User: The target is a Mesorhizobium protein containing an HTH rpiR-type domain, and this may be only part of it: MKDAISATRPAIASSSGTASAACVPPSDLTALKQRLIGNSRALSKVVTRIARFALENPAEIAMSNGRKIANLLAVSPSSVTRFATALGFQNYAELRRFFQREVIKARQARN

The starting binder is an antibody Fv: VH: DVQLQESGPSLVKPSQTLSLTCSVTGDSVARDFWSWIRKFPGNRLEYMGFVEDEGDAYYNPSLKSRISITRDTSKNQYYLDLNSVTTEDTATYYCANVQGIYWGQGTLVTVSA VL: DIVLTQSPATLSVTPGNSVSLSCRASQSVGSNVHWYQQKSHESPRLLIKYSSTLESGIPSRFSGSGSGTDFTLSINSVETEDFGMYFCQQRYSLPLTFGGGTKLEIK

Predicted complex (target, then binder):
Amino acid sequence: MKDAISATRPAIASSSGTASAACVPPSDLTALKQRLIGNSRALSKVVTRIARFALENPAEIAMSNGRKIANLLAVSPSSVTRFATALGFQNYAELRRFFQREVIKARQARN
Amino acid sequence: DVQLQESGPSLVKPSQTLSLTCSVTGDSVARDFWSWIRKFPGNRLEYMGFVEDEGDAYYNPSLKSRISITRDTSKNQYYLDLNSVTTEDTATYYCANVQGIYWGQGTLVTVSA
Amino acid sequence: DIVLTQSPATLSVTPGNSVSLSCRASQSVGSNVHWYQQKSHESPRLLIKYSSTLESGIPSRFSGSGSGTDFTLSINSVETEDFGMYFCQQRYSLPLTFGGGTKLEIK
Repeated sequence: MKDAISATRPAIASSSGTASAACVPPSDLTALKQRLIGNSRALSKVVTRIARFALENPAEIAMSNGRKIANLLAVSPSSVTRFATALGFQNYAELRRFFQREVIKARQARN
Repeated sequence: DVQLQESGPSLVKPSQTLSLTCSVTGDSVARDFWSWIRKFPGNRLEYMGFVEDEGDAYYNPSLKSRISITRDTSKNQYYLDLNSVTTEDTATYYCANVQGIYWGQGTLVTVSA
Repeated sequence: DIVLTQSPATLSVTPGNSVSLSCRASQSVGSNVHWYQQKSHESPRLLIKYSSTLESGIPSRFSGSGSGTDFTLSINSVETEDFGMYFCQQRYSLPLTFGGGTKLEIK
């Protein structure tokens, strides 16, 4: 994995800069935070604002569909979708279920 | 204007199933997440669970397998079923959207022999 | 479950005076606390979202503050219509939980 950025292997070079060729969603909130930090220069102000809200309010993401998030943050529905796809999810619903699992996982980890 | 209204029996016998309906006007049940919350004598509030816009539900673990929250989008209603009730389930039951902006008026359900 | 402890349990105040109500969480919830008012025989009414954001239509004499574990609802110049129960709710973790309430009553 570390050496994949060397780009010396044409046979495995991906046409996609998202990377990890498969646009794989993060495995947990730590990985999600790291991906947001790594992508910070490429993210719009609107997507960055959605990202900050999601990290600060994870259960609100888990309890809200994309339309409610768009209304809550006064952003377009397409910006909410773009936030999800920028993180490697297929759509907002997949990102929402990720947050739902992480919120439950965080409660269990405190045990 | 979004309005919610609870309906159902005010008296239920122990061991029976408590069944309540929330009728929603001014919004579609299919467009939001909808919850049930109850308030016990003594002013303790308990969040019971919610049904998602796509029909799956989340339940408070304290209610285990006794609870079911479902919906009927054609009637624009969602429902609470609480099985095997005891007198400790006596409470005022509220329907509300998940954000807590819209609430029904509440309905007192007494569980008594 | 995250436990919210509200204090005091009862607060007596003369109309015109200001009060602060406390809500403490058993673990950090960031700013994920909402405040509700509930008067006798009414449903809860959302006052404050996300610790400090006033809900539309709520008078500006209500304000909220805090983050982490300590949260405060303040009412500047209490009016007679403000008497009733006040509940905090955490929305950081499922299940959502409420505090035990503070009863605001006339002195």

Where does it sit on the target?

Expert: On a mostly helical surface, where target M63 and V103 offer hydrophobic contact among charged residues such as E60, K68, R96 and R107. All structures and outcomes here are computed, and none has been measured. Numbering is sequential along each chain, and each mutant is compared with the template, the best design so far.

User: What does heavy D53→H do?

Expert: This CDR-H2 aspartate packs against target N65 and hydrogen-bonds to it. The mutation is predicted to weaken binding. Histidine only grazes target N65 and R96, so the lost hydrogen bond is a likely cause.

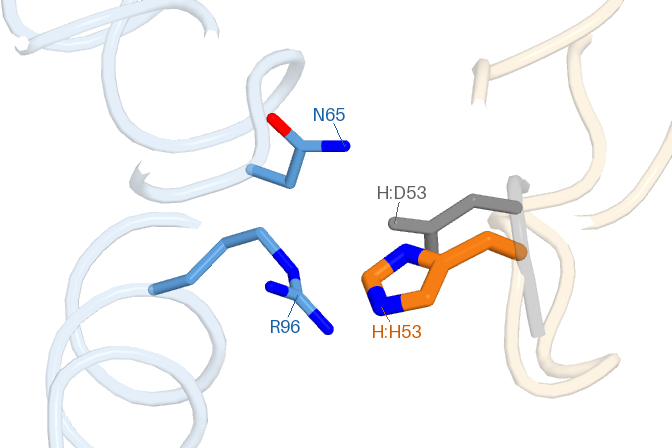
Heavy D53→H near target N65 and R96, with the old side chain gray, the new one orange and target residues blue. Throughout, dashed lines are the polar contacts of just the one model drawn; some don't hold up in repeat predictions, and the text doesn't count them.

User: And heavy D53→I with light L94→G?

Expert: Heavy D53 bonds to target N65, while light L94, in CDR-L3, rests on target M63 and V103. Computed binding falls sharply, and no reliable complex emerges. Isoleucine's side chain cannot hydrogen-bond and glycine offers nothing to pack, so either could be responsible.

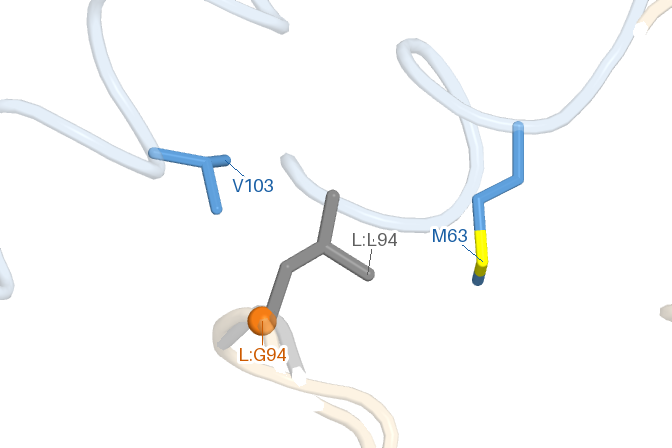
Light L94→G, laid onto the template's pose, with target M63 and V103.

User: What about heavy D32→G, F33→L and D53→N, plus light R91→P?

Expert: In CDR-H1, D32 forms a salt bridge with target K68, and F33 packs on target M63 and R96. Heavy D53 bonds to target N65, and light R91 pairs with target E60. The mutant scores far below the template, with no dependable placement. Removing charge pairs and an aromatic ring together could explain that, but their shares cannot be separated.

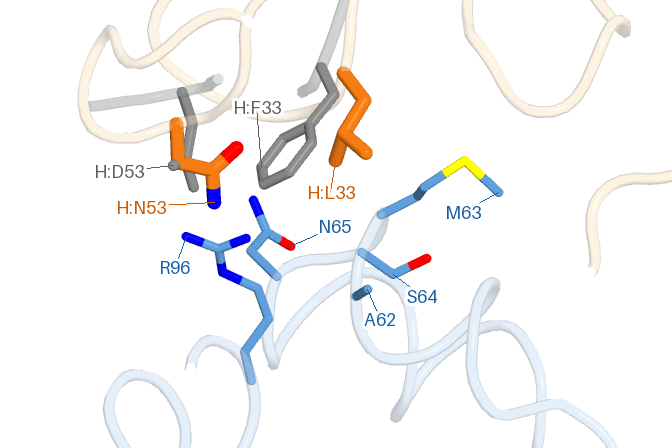
Heavy F33→L and D53→N, laid onto the template's pose, with target M63, N65 and R96.

User: Suppose CDR-L3 takes light Y92→F, L94→F, P95→R and L96→V?

Expert: Light Y92 touches target P58, L94 touches target M63 and V103, P95 meets target R107, and L96 meets target M63. The set is predicted to be damaging. Light F94 reaches more of the target, including A62 and I104, and light F92 adds target E56. However, light R95 finds no stable partner, light V96 hardly reaches target M63, and light N32 loses target E56 and N57. Those losses may outweigh the extra packing.

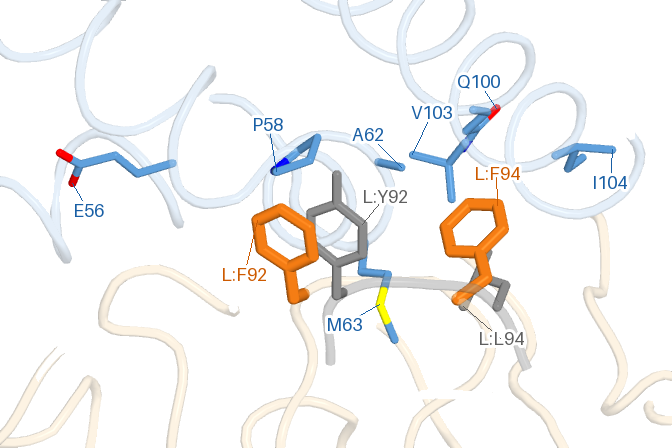
Light L94→F and Y92→F with target E56, P58, M63, V103 and I104.

User: How does heavy F33→I fare alone?

Expert: The ring lies against target M63 and R96. Replacing it is predicted to destabilize the complex severely, leaving the binding mode uncertain. Hydrophobicity alone seems insufficient here: a flat ring can probably cover methionine and arginine better than a branched side chain.

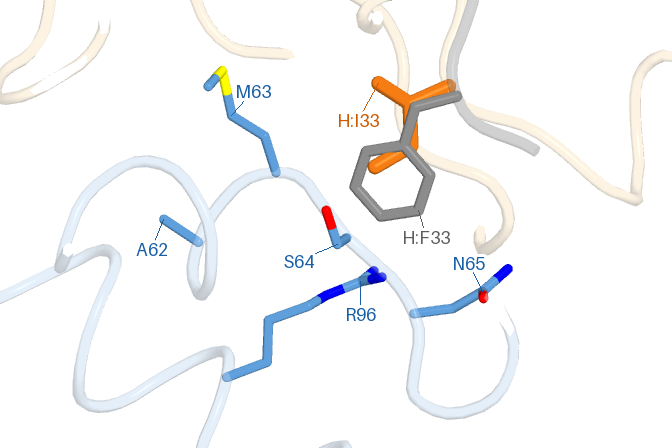
Heavy F33→I with target M63, N65 and R96.

User: And heavy F33→I together with heavy D32→T?

Expert: Heavy F33 covers target M63 and R96, and D32 pairs with target K68. Computed binding again drops steeply, without a credible pose. F33→I does that unaided, so this says little about threonine, except that it offers no rescue.

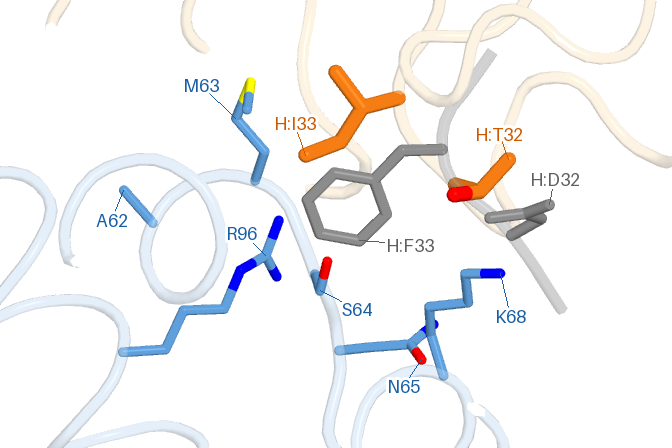
Heavy F33→I and D32→T with target M63, K68 and R96.

User: What happens with heavy R31→S and D53→E, plus light N32→Y and L94→I?

Expert: Heavy R31 bonds through backbone to target N65 and R67, and heavy D53 bonds to target N65. Light N32, in CDR-L1, bonds to the backbone of target E56 and touches N57, while light L94 packs on target M63 and V103. The combination is predicted to weaken binding greatly, and the antibody cannot be placed with confidence. Tyrosine might crowd the space at light 32, but no mutation is isolated.

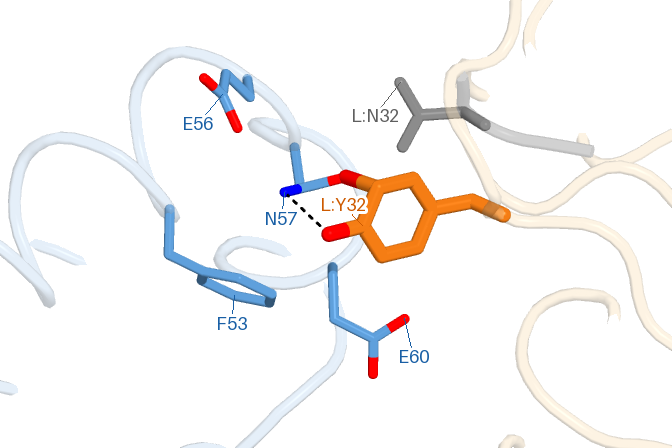
Light N32→Y with target F53, E56, N57 and E60.

User: What about heavy V98→T with light L96→P?

Expert: Both residues pack on target M63, from CDR-H3 and CDR-L3 respectively. The pair is predicted to be advantageous and becomes the template. Both still touch M63, and threonine adds a hydrogen bond to its backbone. Heavy Y47 also reaches target M63, and light N32 switches its bonding to target N57 and E60. A hydroxyl added without changing valine's size is a plausible benefit, though the proline may contribute too.

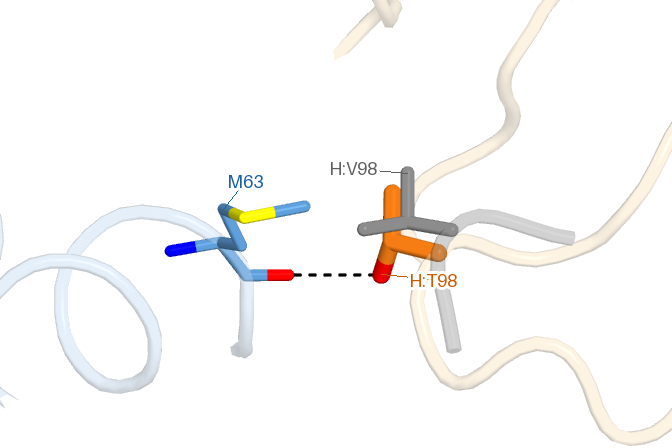
Heavy V98→T with target M63.

User: And heavy R31→S, F33→I, E52→D and D56→Q?

Expert: Heavy R31 bonds to target N65 and R67, and F33 now spans target M63, S64, N65 and R96. In CDR-H2, E52 pairs with target R96, and D56 brushes target R97. This mutant scores below the template. Serine keeps the backbone bonds, and heavy D52 keeps the salt bridge while adding a hydrogen bond to target Q100. Heavy Q56 has no steady contact, and I33 loses target N65. Given its earlier showing, F33→I is the main suspect, although here the complex retains a pose.

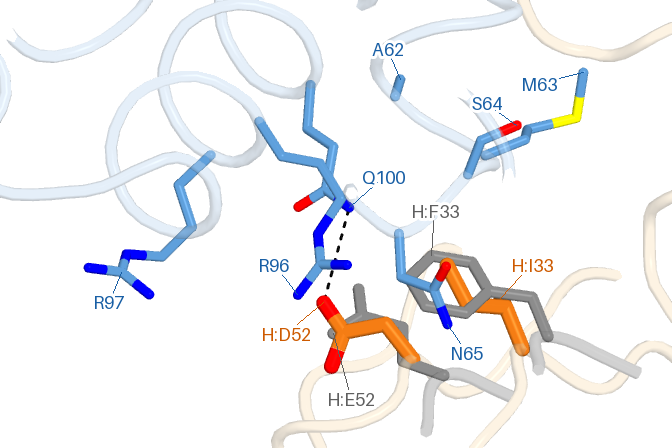
Heavy F33→I and E52→D with target M63, N65, R96 and Q100.

User: What does heavy D32→Y do?

Expert: The aspartate packs against target K68 and forms a salt bridge with it. The swap is predicted to be severely damaging, and no trustworthy arrangement is found. The lysine probably favors a small acidic partner, though lost charge and added bulk cannot be told apart.

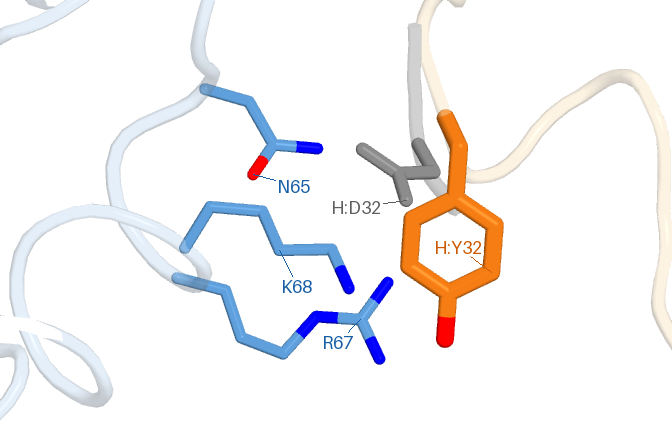
Heavy D32→Y with target N65, R67 and K68.

User: And light N32→S?

Expert: The asparagine hydrogen-bonds to target N57 and E60. Computed binding goes up, so serine joins the template. It keeps a bond to target N57 and trades E60 for the backbone of E56. A shorter polar side chain may fit more comfortably against this part of the target.

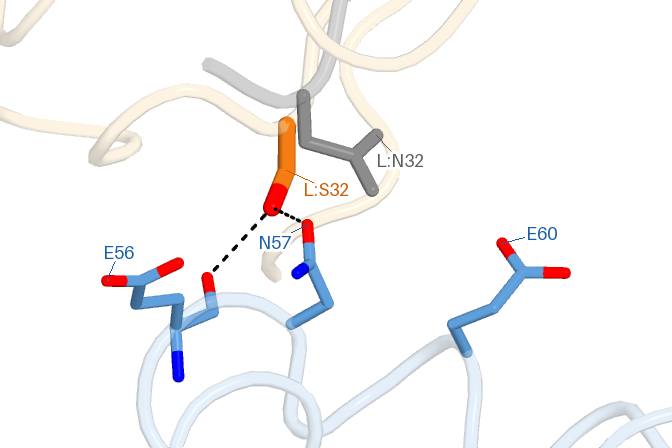
Light N32→S with target E56, N57 and E60.

User: How about heavy D56→Q by itself?

Expert: In this template, heavy D56 forms a salt bridge with target R97. The mutation is predicted to be tolerated, with essentially no change, and the template stays. Glutamine makes no lasting contact, which suggests that this bridge contributes little.

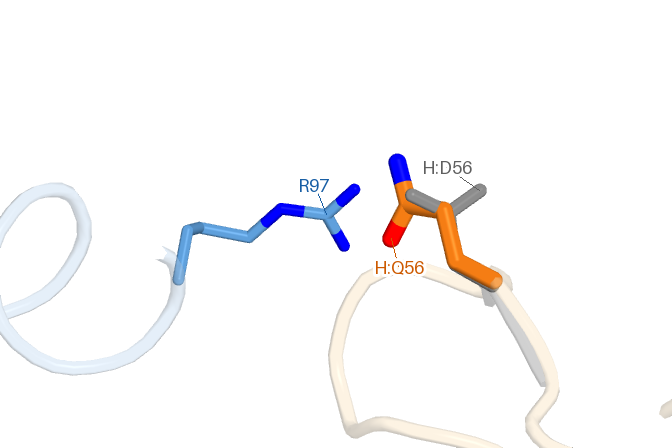
Heavy D56→Q with target R97.

User: What of light G30→L with light E55→Q?

Expert: These lie in CDR-L1 and CDR-L2, and neither has a steady target contact. The mutant scores level with the template and is not kept. Leucine packs on target E56, while glutamine stays out of contact. The added packing apparently brings no net gain.

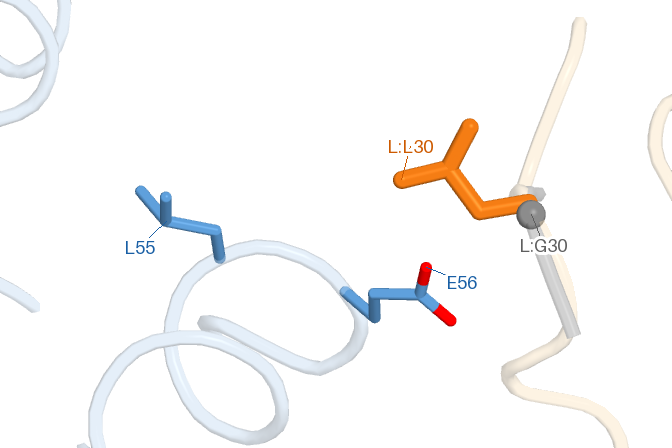
Light G30→L with target L55 and E56.

User: And heavy E52→D, D56→Q and G100→Q with light G30→L?

Expert: Heavy E52 forms salt bridges with target R96 and R97, and heavy D56 with target R97. Neither glycine touches the target consistently. Together the mutations are predicted to stabilize the complex, and all enter the template. Heavy D52 retains target R96, light L30 packs on target E56, and neither new glutamine has a steady contact, although heavy Q99 now meets target K68. Since D56→Q and G30→L appeared in neutral mutants, the gain may come from E52→D, G100→Q or the combination. The contacts do not settle it.

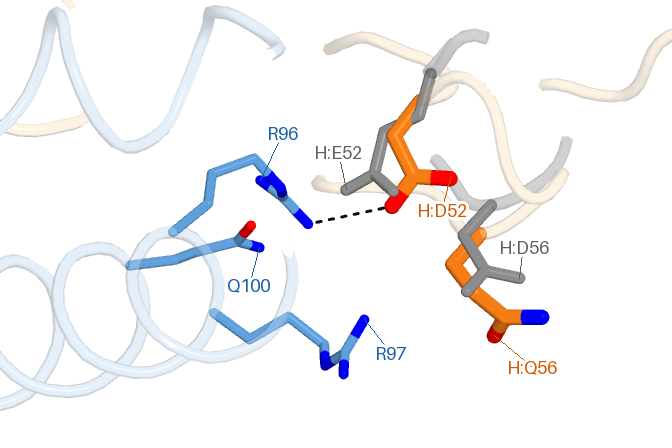
Heavy E52→D and D56→Q with target R96, R97 and Q100.

User: What about heavy F33→V and F50→S with light Y92→W and P96→V?

Expert: Heavy F33, heavy F50 and light P96 all pack on target M63, and light Y92 lies on target E56 and P58. The mutant scores far below the template and yields no convincing complex. Stripping aromatic rings from around the methionine is a likely cause, though the light mutations could also matter.

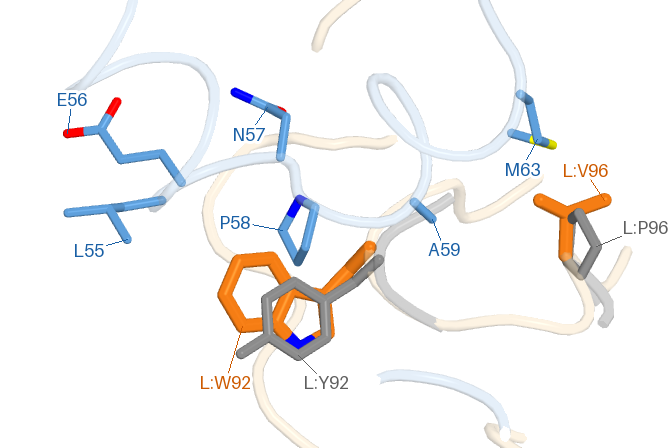
Light Y92→W and P96→V with target E56, P58 and M63.

User: And heavy R31→L?

Expert: Heavy R31 makes backbone hydrogen bonds with target N65 and R67. Computed binding is about unchanged, so the template keeps arginine. Leucine preserves those bonds, as serine did, suggesting that the side chain matters little.

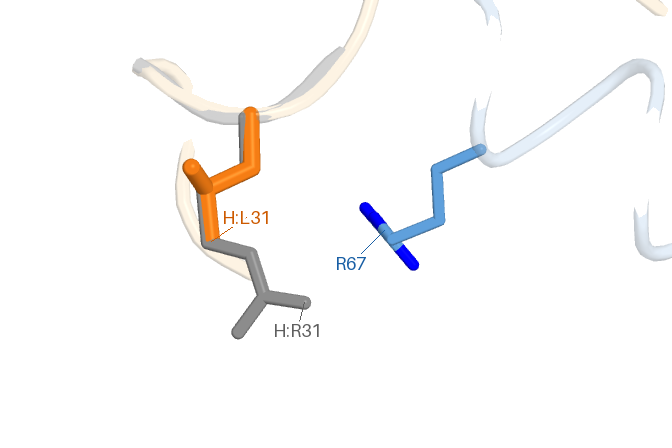
Heavy R31→L with target R67.

User: What does light S93→I do?

Expert: This CDR-L3 serine hydrogen-bonds to target R110. The mutation is predicted to be neutral and is not carried forward. Isoleucine gives up that bond and packs on target V103 and R107, perhaps an even trade.

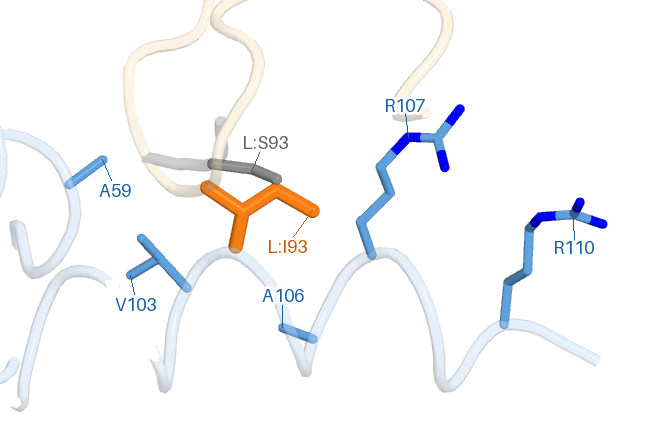
Light S93→I with target V103, R107 and R110.

User: Which design comes out best overall?

Expert: The one carrying heavy E52→D, D56→Q, V98→T and G100→Q with light G30→L, N32→S and L96→P. It scores far above the start, with a confidently predicted interface.

Its sequences are: VH: DVQLQESGPSLVKPSQTLSLTCSVTGDSVARDFWSWIRKFPGNRLEYMGFVDDEGQAYYNPSLKSRISITRDTSKNQYYLDLNSVTTEDTATYYCANTQQIYWGQGTLVTVSA VL: DIVLTQSPATLSVTPGNSVSLSCRASQSVLSSVHWYQQKSHESPRLLIKYSSTLESGIPSRFSGSGSGTDFTLSINSVETEDFGMYFCQQRYSLPPTFGGGTKLEIK

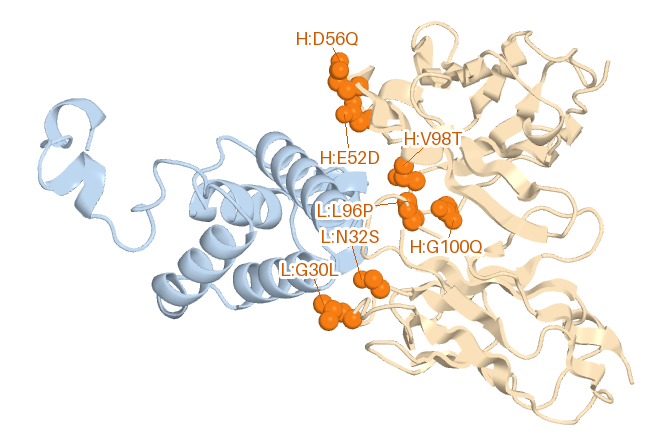
The whole final complex, with the target pale blue, the binder pale orange and side chains that differ from the start as orange spheres.

User: So what does this target want from a binder?

Expert: The predictions favor close packing around target M63, supplied by aromatic heavy F33 and F50 and by light L94 and P96, with heavy T98 bonding to its backbone. Of these, only F33 is tested alone. Around that core, they favor aspartate at heavy 32 for target K68, aspartate at heavy 53 for target N65, and a small hydrogen-bonding residue at light 32 for target E56 and N57. The best design also pairs heavy D52 with target R96 and light R91 with target E60, and lays light Y50 across target F53 and L72, though their individual worth is unresolved.

Heavy 31, heavy 56 and light 93 appear to leave room for variation. The predictions argue against replacing the ring at heavy 33 with an aliphatic side chain, putting a bulky neutral residue at heavy 32, or giving up the hydrogen bond from heavy 53.